The starting design is a 70-residue helical minibinder that sits against the PH domain of CG43867, an uncharacterized Drosophila melanogaster protein.

Target sequence: KPTVQGWVTKVKNGHPKKCWCVLLGKMFLYFKAPAETNPLGQINMRDARVEEVEHVSDSDSEEREDAAQDQARLTVAIYPAHQGPTYLILSGKPERDNWLYHLTVVSG

Starting design: SEERRRLEAEMDSLMERMDPLVERFGPFDAETDEEANAPLSGEQRRQRAAARAENDRLFREYVRAYRRLQ

Here is the predicted structure of the unmutated complex.
Amino acid sequence: KPTVQGWVTKVKNGHPKKCWCVLLGKMFLYFKAPAETNPLGQINMRDARVEEVEHVSDSDSEEREDAAQDQARLTVAIYPAHQGPTYLILSGKPERDNWLYHLTVVSG
Amino acid sequence: SEERRRLEAEMDSLMERMDPLVERFGPFDAETDEEANAPLSGEQRRQRAAARAENDRLFREYVRAYRRLQ
């Protein structure tokens, strides 16, 4: 039974994709759908760093600034030991906080 | 328990074996696989495919160990 699972928008190399994500022990897995047996990819969390995303304002639109800040509050950044960063955008703050907590517990 | 400690050690060992494959040939993300292979020679693509297959094998062992831990 996974520690955490759910639909997440995963962003790697600037390419967002909605994935079924699963934290299984210290391994973060992402799948095309829950029924799939082969993941699209994996991240070893053991030596990874996990952080909140800090929004840096560069917009002169209040509407765009509010949207960007809201997205940052829903985002977790993962910095694996041997890969570029991966960002997870969750559908709500409770889900983001839950993923952030559990990913942080297994990382480091 | 001894069984739990052994399974946890096995999972750690499997992760250590997967790491160099991902470092050298990864990421193994199906959505970016075409881009990852594009600059590679045919021999390099074969090497990467072999590394992908070994990583998948190790991953299946990891899942089995994790399920026994539950």

Helix 1 of the binder lies against target Lys26, Met27, Asn44 and Arg46, and the following loop reaches target Lys10, Lys17, Tyr30 and Leu40. Helix 3 places Phe59, Tyr62 and Tyr66 along a largely nonpolar surface that includes target Leu24, Met27, Leu29 and Pro39. All structures and binding outcomes described here are computed predictions, not measurements.

The first mutant, Met15→Gln, alters a helix 1 residue that rests against target Lys26, Met27 and Asn44. Predicted affinity is lower than for the starting design. No reliable bound arrangement emerges, but the polar amide may be a poor substitute for methionine's nonpolar contact in this background.

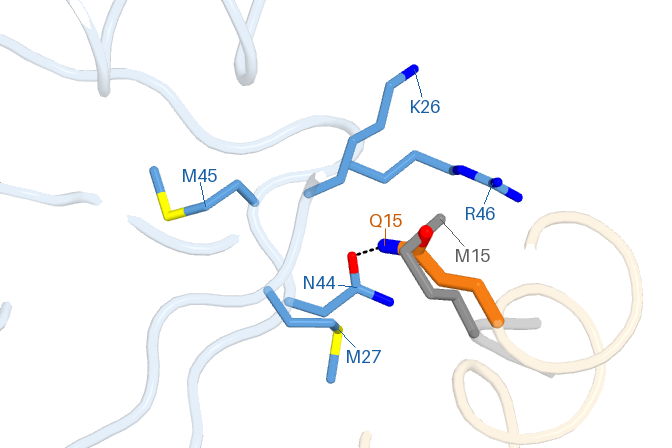
Met15→Gln, with the old side chain in gray, the new one in orange, and target Lys26, Met27, Asn44 and Arg46 in blue. Throughout, dashed lines are the polar contacts of just the one model drawn; a bond that most other predictions lack is treated as absent in the text.

Tyr62→Val replaces a helix 3 residue that hydrogen-bonds to the backbone of target Leu24 and Lys26 and leans on target Met27. The mutation is predicted to be deleterious. The binder's placement becomes uncertain, plausibly because valine has neither the reach nor the hydroxyl for those contacts.

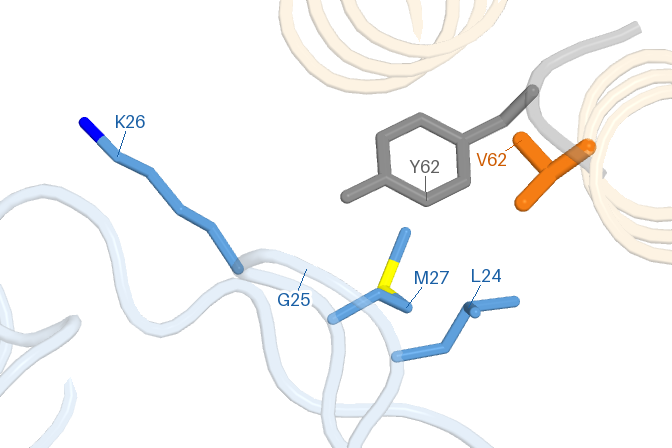
Tyr62→Val beside target Leu24, Gly25, Lys26 and Met27.

Met15→Asn puts a short amide where methionine meets target Lys26, Met27 and Asn44. Computed binding goes down, and the complex cannot be modelled with confidence. The starting design may depend on the packing that methionine supplies.

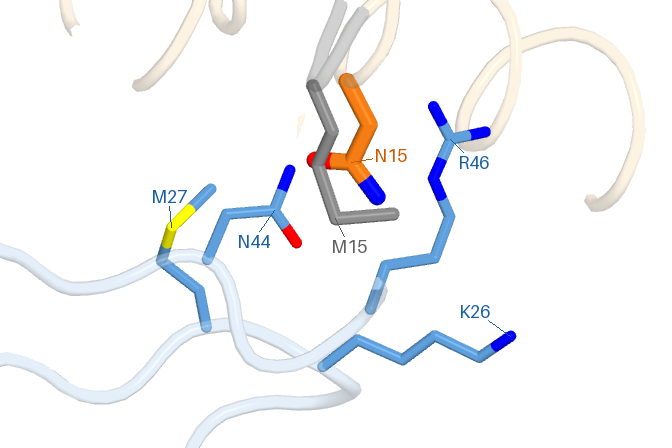
Met15→Asn with target Lys26, Met27, Asn44 and Arg46.

Tyr66→Lys changes a helix 3 residue that covers target Lys1, Leu24 and Gly25 and hydrogen-bonds to the backbone of that lysine. This mutant ranks lower and has no well-defined binding mode. Loss of the ring and added positive charge near target Lys1 could both contribute.

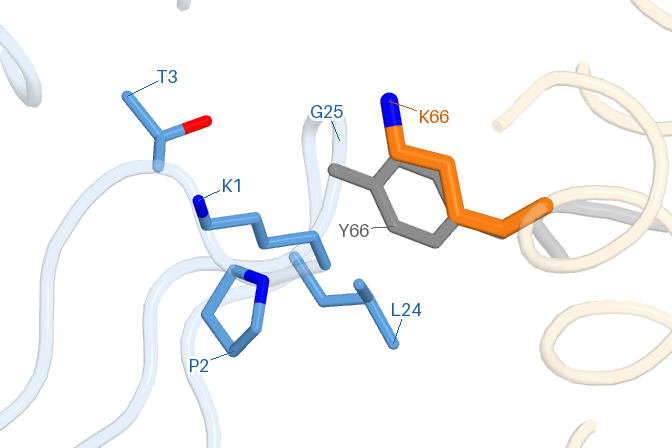
Tyr66→Lys near target Lys1, Pro2, Leu24 and Gly25.

Arg64→Asp reverses a charge on helix 3, at a position with no persistent target contact. The mutation is predicted to be neutral and is not kept. Aspartate also stays clear of the target, which probably explains the indifference.

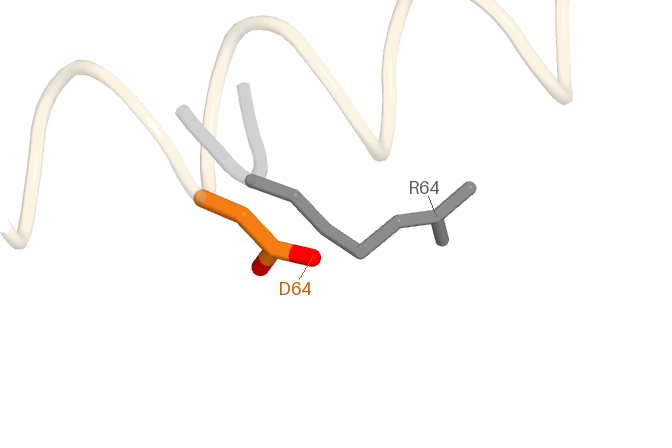
Arg64→Asp, with no target residue close enough to be drawn.

Tyr62→Phe retains the ring that touches target Met27 and removes the hydroxyl that bonds to the backbone of target Leu24 and Lys26. It is expected to reduce affinity. Although the mutant cannot be placed reliably, so small a chemical difference suggests that the hydroxyl itself matters.

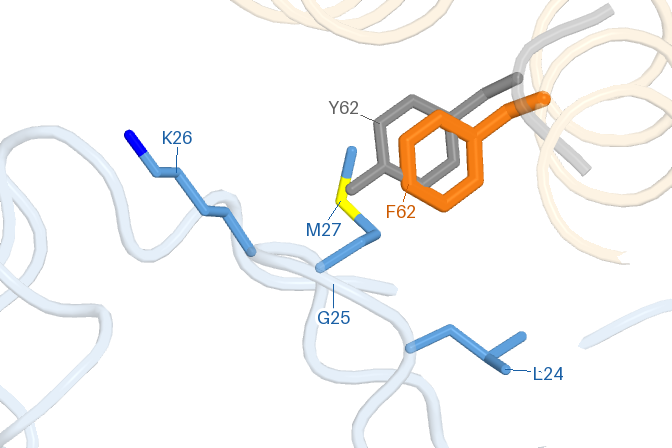
Tyr62→Phe beside target Leu24, Gly25, Lys26 and Met27.

Met15→Trp introduces a large aromatic group at the contact with target Lys26, Met27 and Asn44. The mutant ranks lower, with no trustworthy bound structure. Nonpolar character alone seems insufficient, perhaps because a rigid indole cannot adapt as methionine does.

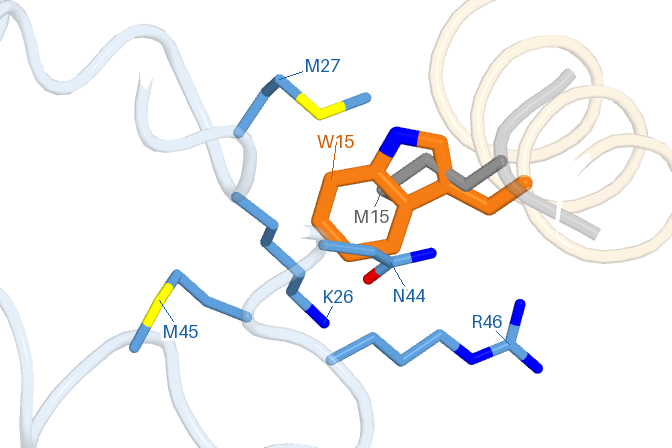
Met15→Trp among target Lys26, Met27, Asn44, Met45 and Arg46.

Met15→Lys offers a flexible, charged chain in place of the methionine against target Lys26, Met27 and Asn44. Predicted affinity is lower, so the starting design remains the best design so far. The new contacts are uncertain, but repulsion from target Lys26 and Arg46 is a possible cause.

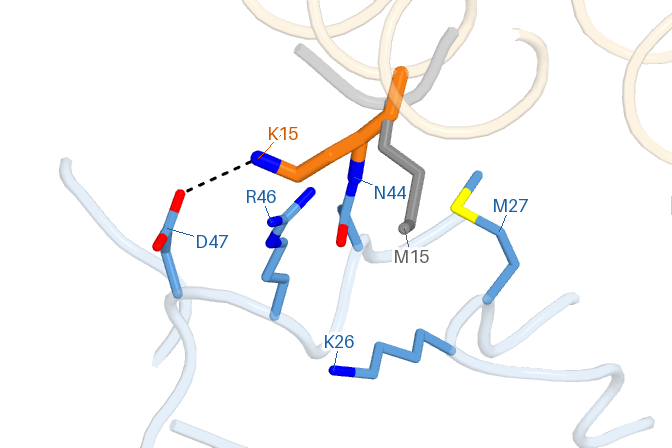
Met15→Lys with target Lys26, Met27, Asn44, Arg46 and Asp47.

Glu35→Arg swaps an acid for a base on helix 2, where the glutamate has no lasting contact with the target. Computed binding is essentially unchanged, and Glu35 stays. Arginine finds no steady partner either, so the position appears to lie outside the interface.

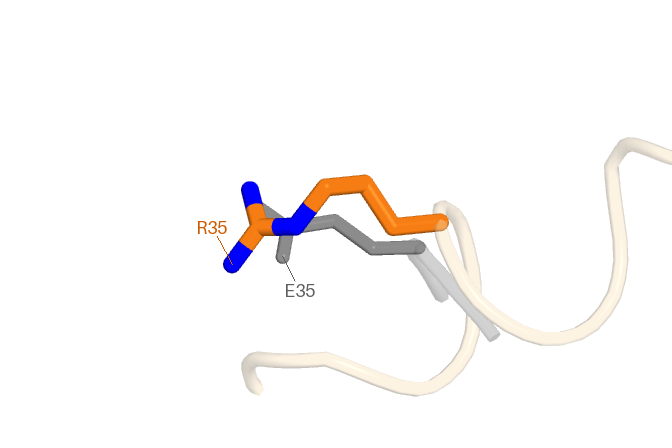
Glu35→Arg, with the old binder overlaid on the new pose and no target residue near enough to show.

Glu31→Asp shortens a loop residue that lies against target Lys17 and forms a salt bridge with it. The mutation is predicted to be beneficial, and this mutant becomes the best design so far. Aspartate makes the same contacts, so they do not explain the gain; a shorter chain might lose less freedom on forming the ion pair.

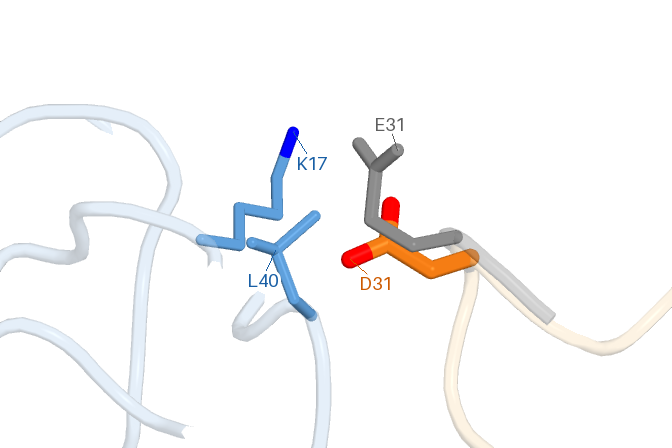
Glu31→Asp next to target Lys17 and Leu40.

With Asp31 carried forward, Met15→Asn again replaces the methionine that met target Lys26, Met27 and Asn44 in the starting design. Computed binding goes down sharply. No dependable complex is obtained, suggesting that this background also relies on methionine's packing.

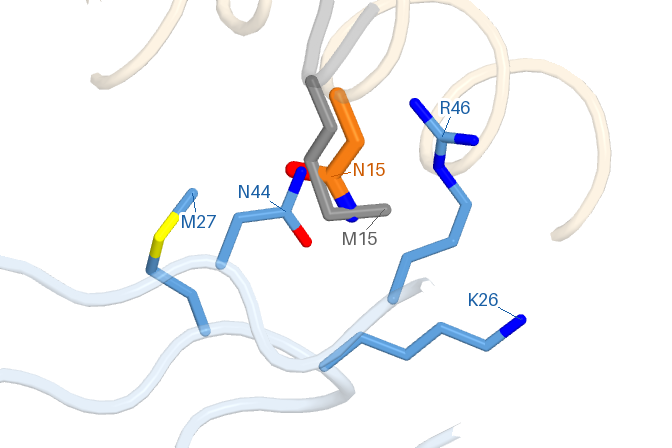
Met15→Asn near target Lys26, Met27, Asn44 and Arg46.

Asp12→Gln neutralizes a helix 1 residue that, in the starting design, forms a salt bridge with target Lys26 and a backbone hydrogen bond to target Arg46. Predicted affinity is much lower, and the binder has no settled position. Glutamine leaves the backbone chemistry intact, so the missing charge is the likelier cause.

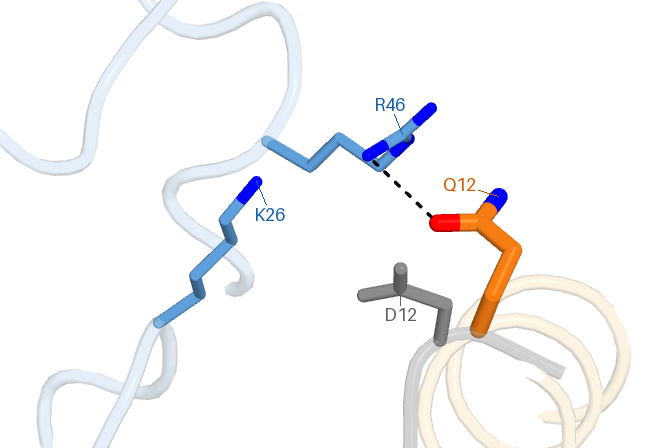
Asp12→Gln with target Lys26 and Arg46.

Phe59→Leu, also made on the Asp31 design, exchanges the ring resting on target Leu29 and Pro39 for a smaller aliphatic group. It is expected to enhance affinity greatly and joins Asp31 in the best design so far. Leucine touches the same residues, while the backbone hydrogen bond from binder Asp12 to target Arg46 disappears. These contacts do not account for the gain, though leucine may fit the nonpolar patch more comfortably.

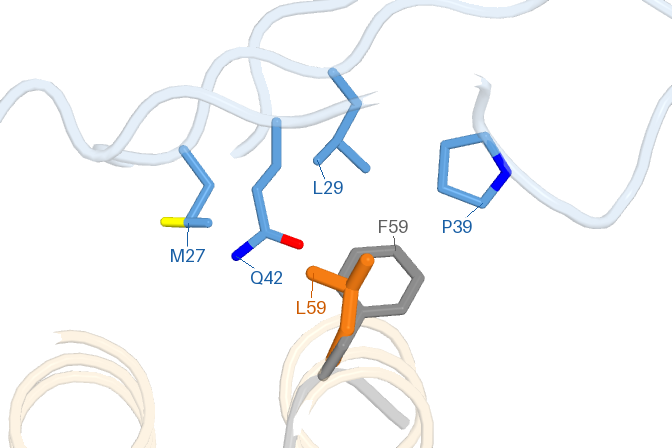
Phe59→Leu against target Met27, Leu29, Pro39 and Gln42.

In this new background, Tyr62→Phe alters a tyrosine that contacts target Leu24 and Met27 and hydrogen-bonds to the backbone of target Leu24 and Lys26. The mutant ranks far lower. Phenylalanine nestles against target Leu24, Met27 and Leu29, but the hydrogen bonds are gone and binder Tyr66 loses touch with target Gly25. Nonpolar contact apparently cannot replace the hydroxyl's anchoring.

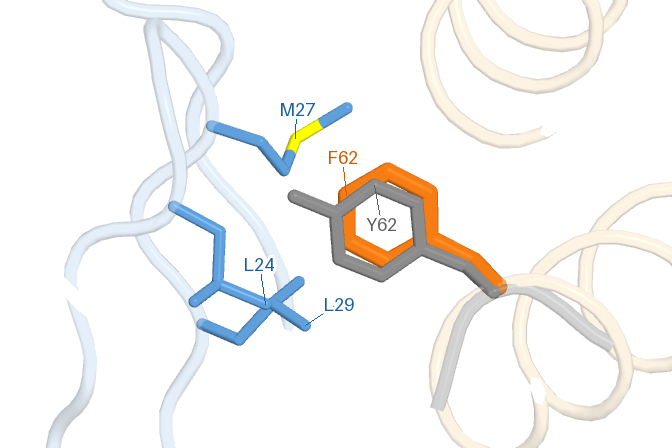
Tyr62→Phe with target Leu24, Met27 and Leu29, the old binder superimposed on the new pose.

Leu59→Lys places a charged side chain where leucine meets target Leu29 and Pro39. The mutation is predicted to be strongly deleterious. Lysine keeps contact with target Pro39 and both touches and hydrogen-bonds to target Gln42, but it leaves target Leu29, and the backbone hydrogen bond between binder Ala30 and target Leu40 is lost. The new polar contact probably cannot repay those losses.

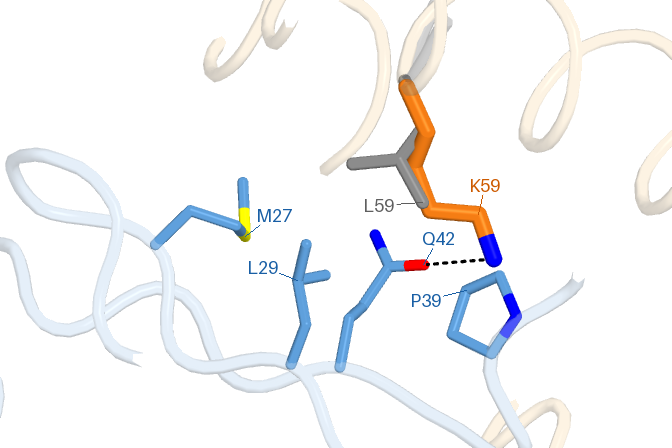
Leu59→Lys beside target Met27, Leu29, Pro39 and Gln42.

Met18→Arg changes a helix 1 residue that lies on target Met27. Computed binding goes down by a large margin. Arginine contacts target Gln42 instead, as binder Leu59 now does too, and binder Gln70 reaches target Lys1. Removing nonpolar cover from target Met27 likely outweighs these additions.

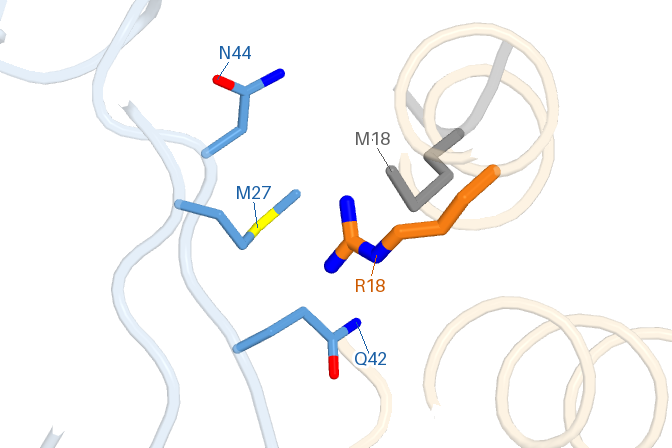
Met18→Arg near target Met27, Gln42 and Asn44.

Tyr66→Gln replaces the ring that now spans target Lys1, Pro2, Leu24 and Gly25, along with its hydrogen bond to the target Lys1 backbone. Predicted affinity is lower. Glutamine retains only the contact with target Leu24. Binder Gln70 takes over the packing and backbone bond at target Lys1, but this seems not to make up for the broad aromatic surface.

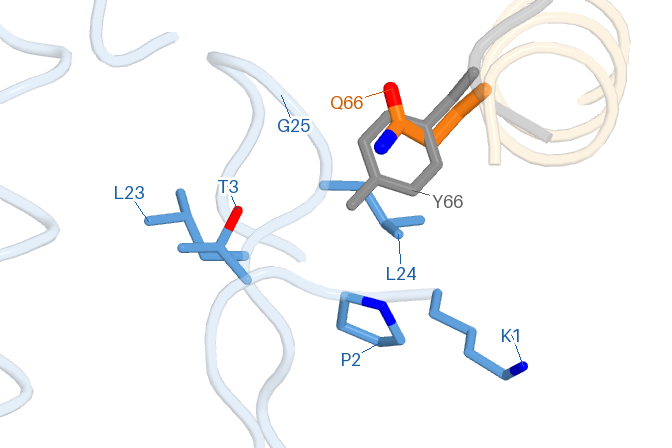
Tyr66→Gln with target Lys1, Pro2, Leu24 and Gly25.

Met15→Asn is next made in the design carrying Asp31 and Leu59, where methionine touches target Lys26 and Met27. The mutant ranks about the same, and Met15 is retained. Asparagine hydrogen-bonds to target Asn44, while binder Tyr66 loses its contact with target Gly25. The new bond may offset the lost packing once Leu59 helps to hold the binder in place.

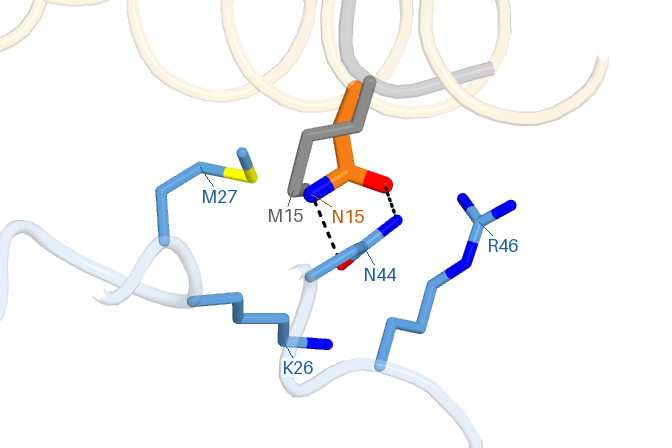
Met15→Asn alongside target Lys26, Met27, Asn44 and Arg46.

The best design overall is Glu31→Asp + Phe59→Leu. It ranks far higher than the starting design, and its interface is modelled with confidence.

Final design: SEERRRLEAEMDSLMERMDPLVERFGPFDADTDEEANAPLSGEQRRQRAAARAENDRLLREYVRAYRRLQ

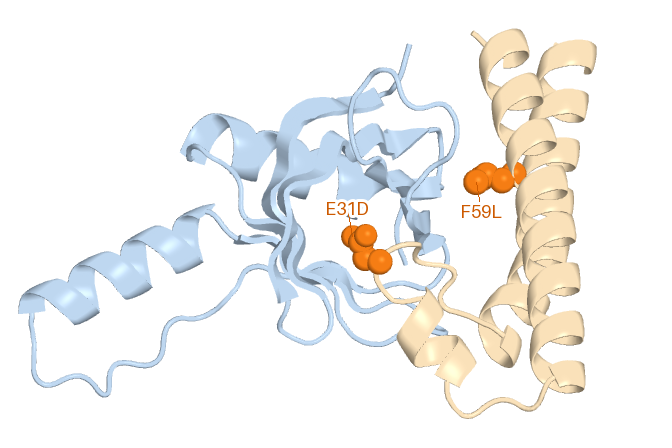
The final complex, with the target in pale blue, the binder in pale orange, and the side chains from Glu31→Asp + Phe59→Leu as orange spheres.

For this target, the predictions favor a nonpolar core bordered by hydrogen bonds and acidic side chains. On binder helix 3, position 59 does best with leucine against target Leu29 and Pro39, well ahead of phenylalanine or lysine. Positions 62 and 66 favor tyrosine, whose ring covers the surface around target Leu24 while its hydroxyl bonds to the target backbone. On helix 1, methionines at positions 15 and 18 cover target Met27, and asparagine is tolerated at 15 only in the background containing Leu59.

At the edges, the predictions favor aspartate over glutamate at binder position 31, opposite target Lys17. Binder Asp12 is preferred to glutamine, although that comparison precedes Leu59 and Asp12 makes no steady contact in the final complex. The modelled interface also pairs binder Glu16 and Asp19 with target Arg46, binder Asp29 with target Lys10 and Tyr30, binder Ala30 with the target Leu40 backbone, and binder Asn55 with target Gln42, but no mutant tests these positions.

Charge reversals away from the interface, at binder positions 35 and 64, offer no predicted benefit. The changes to avoid, according to the predictions, are positive charge at positions 15, 18 or 59, tryptophan at 15, loss of the Tyr62 hydroxyl, and a flexible polar side chain in place of Tyr66.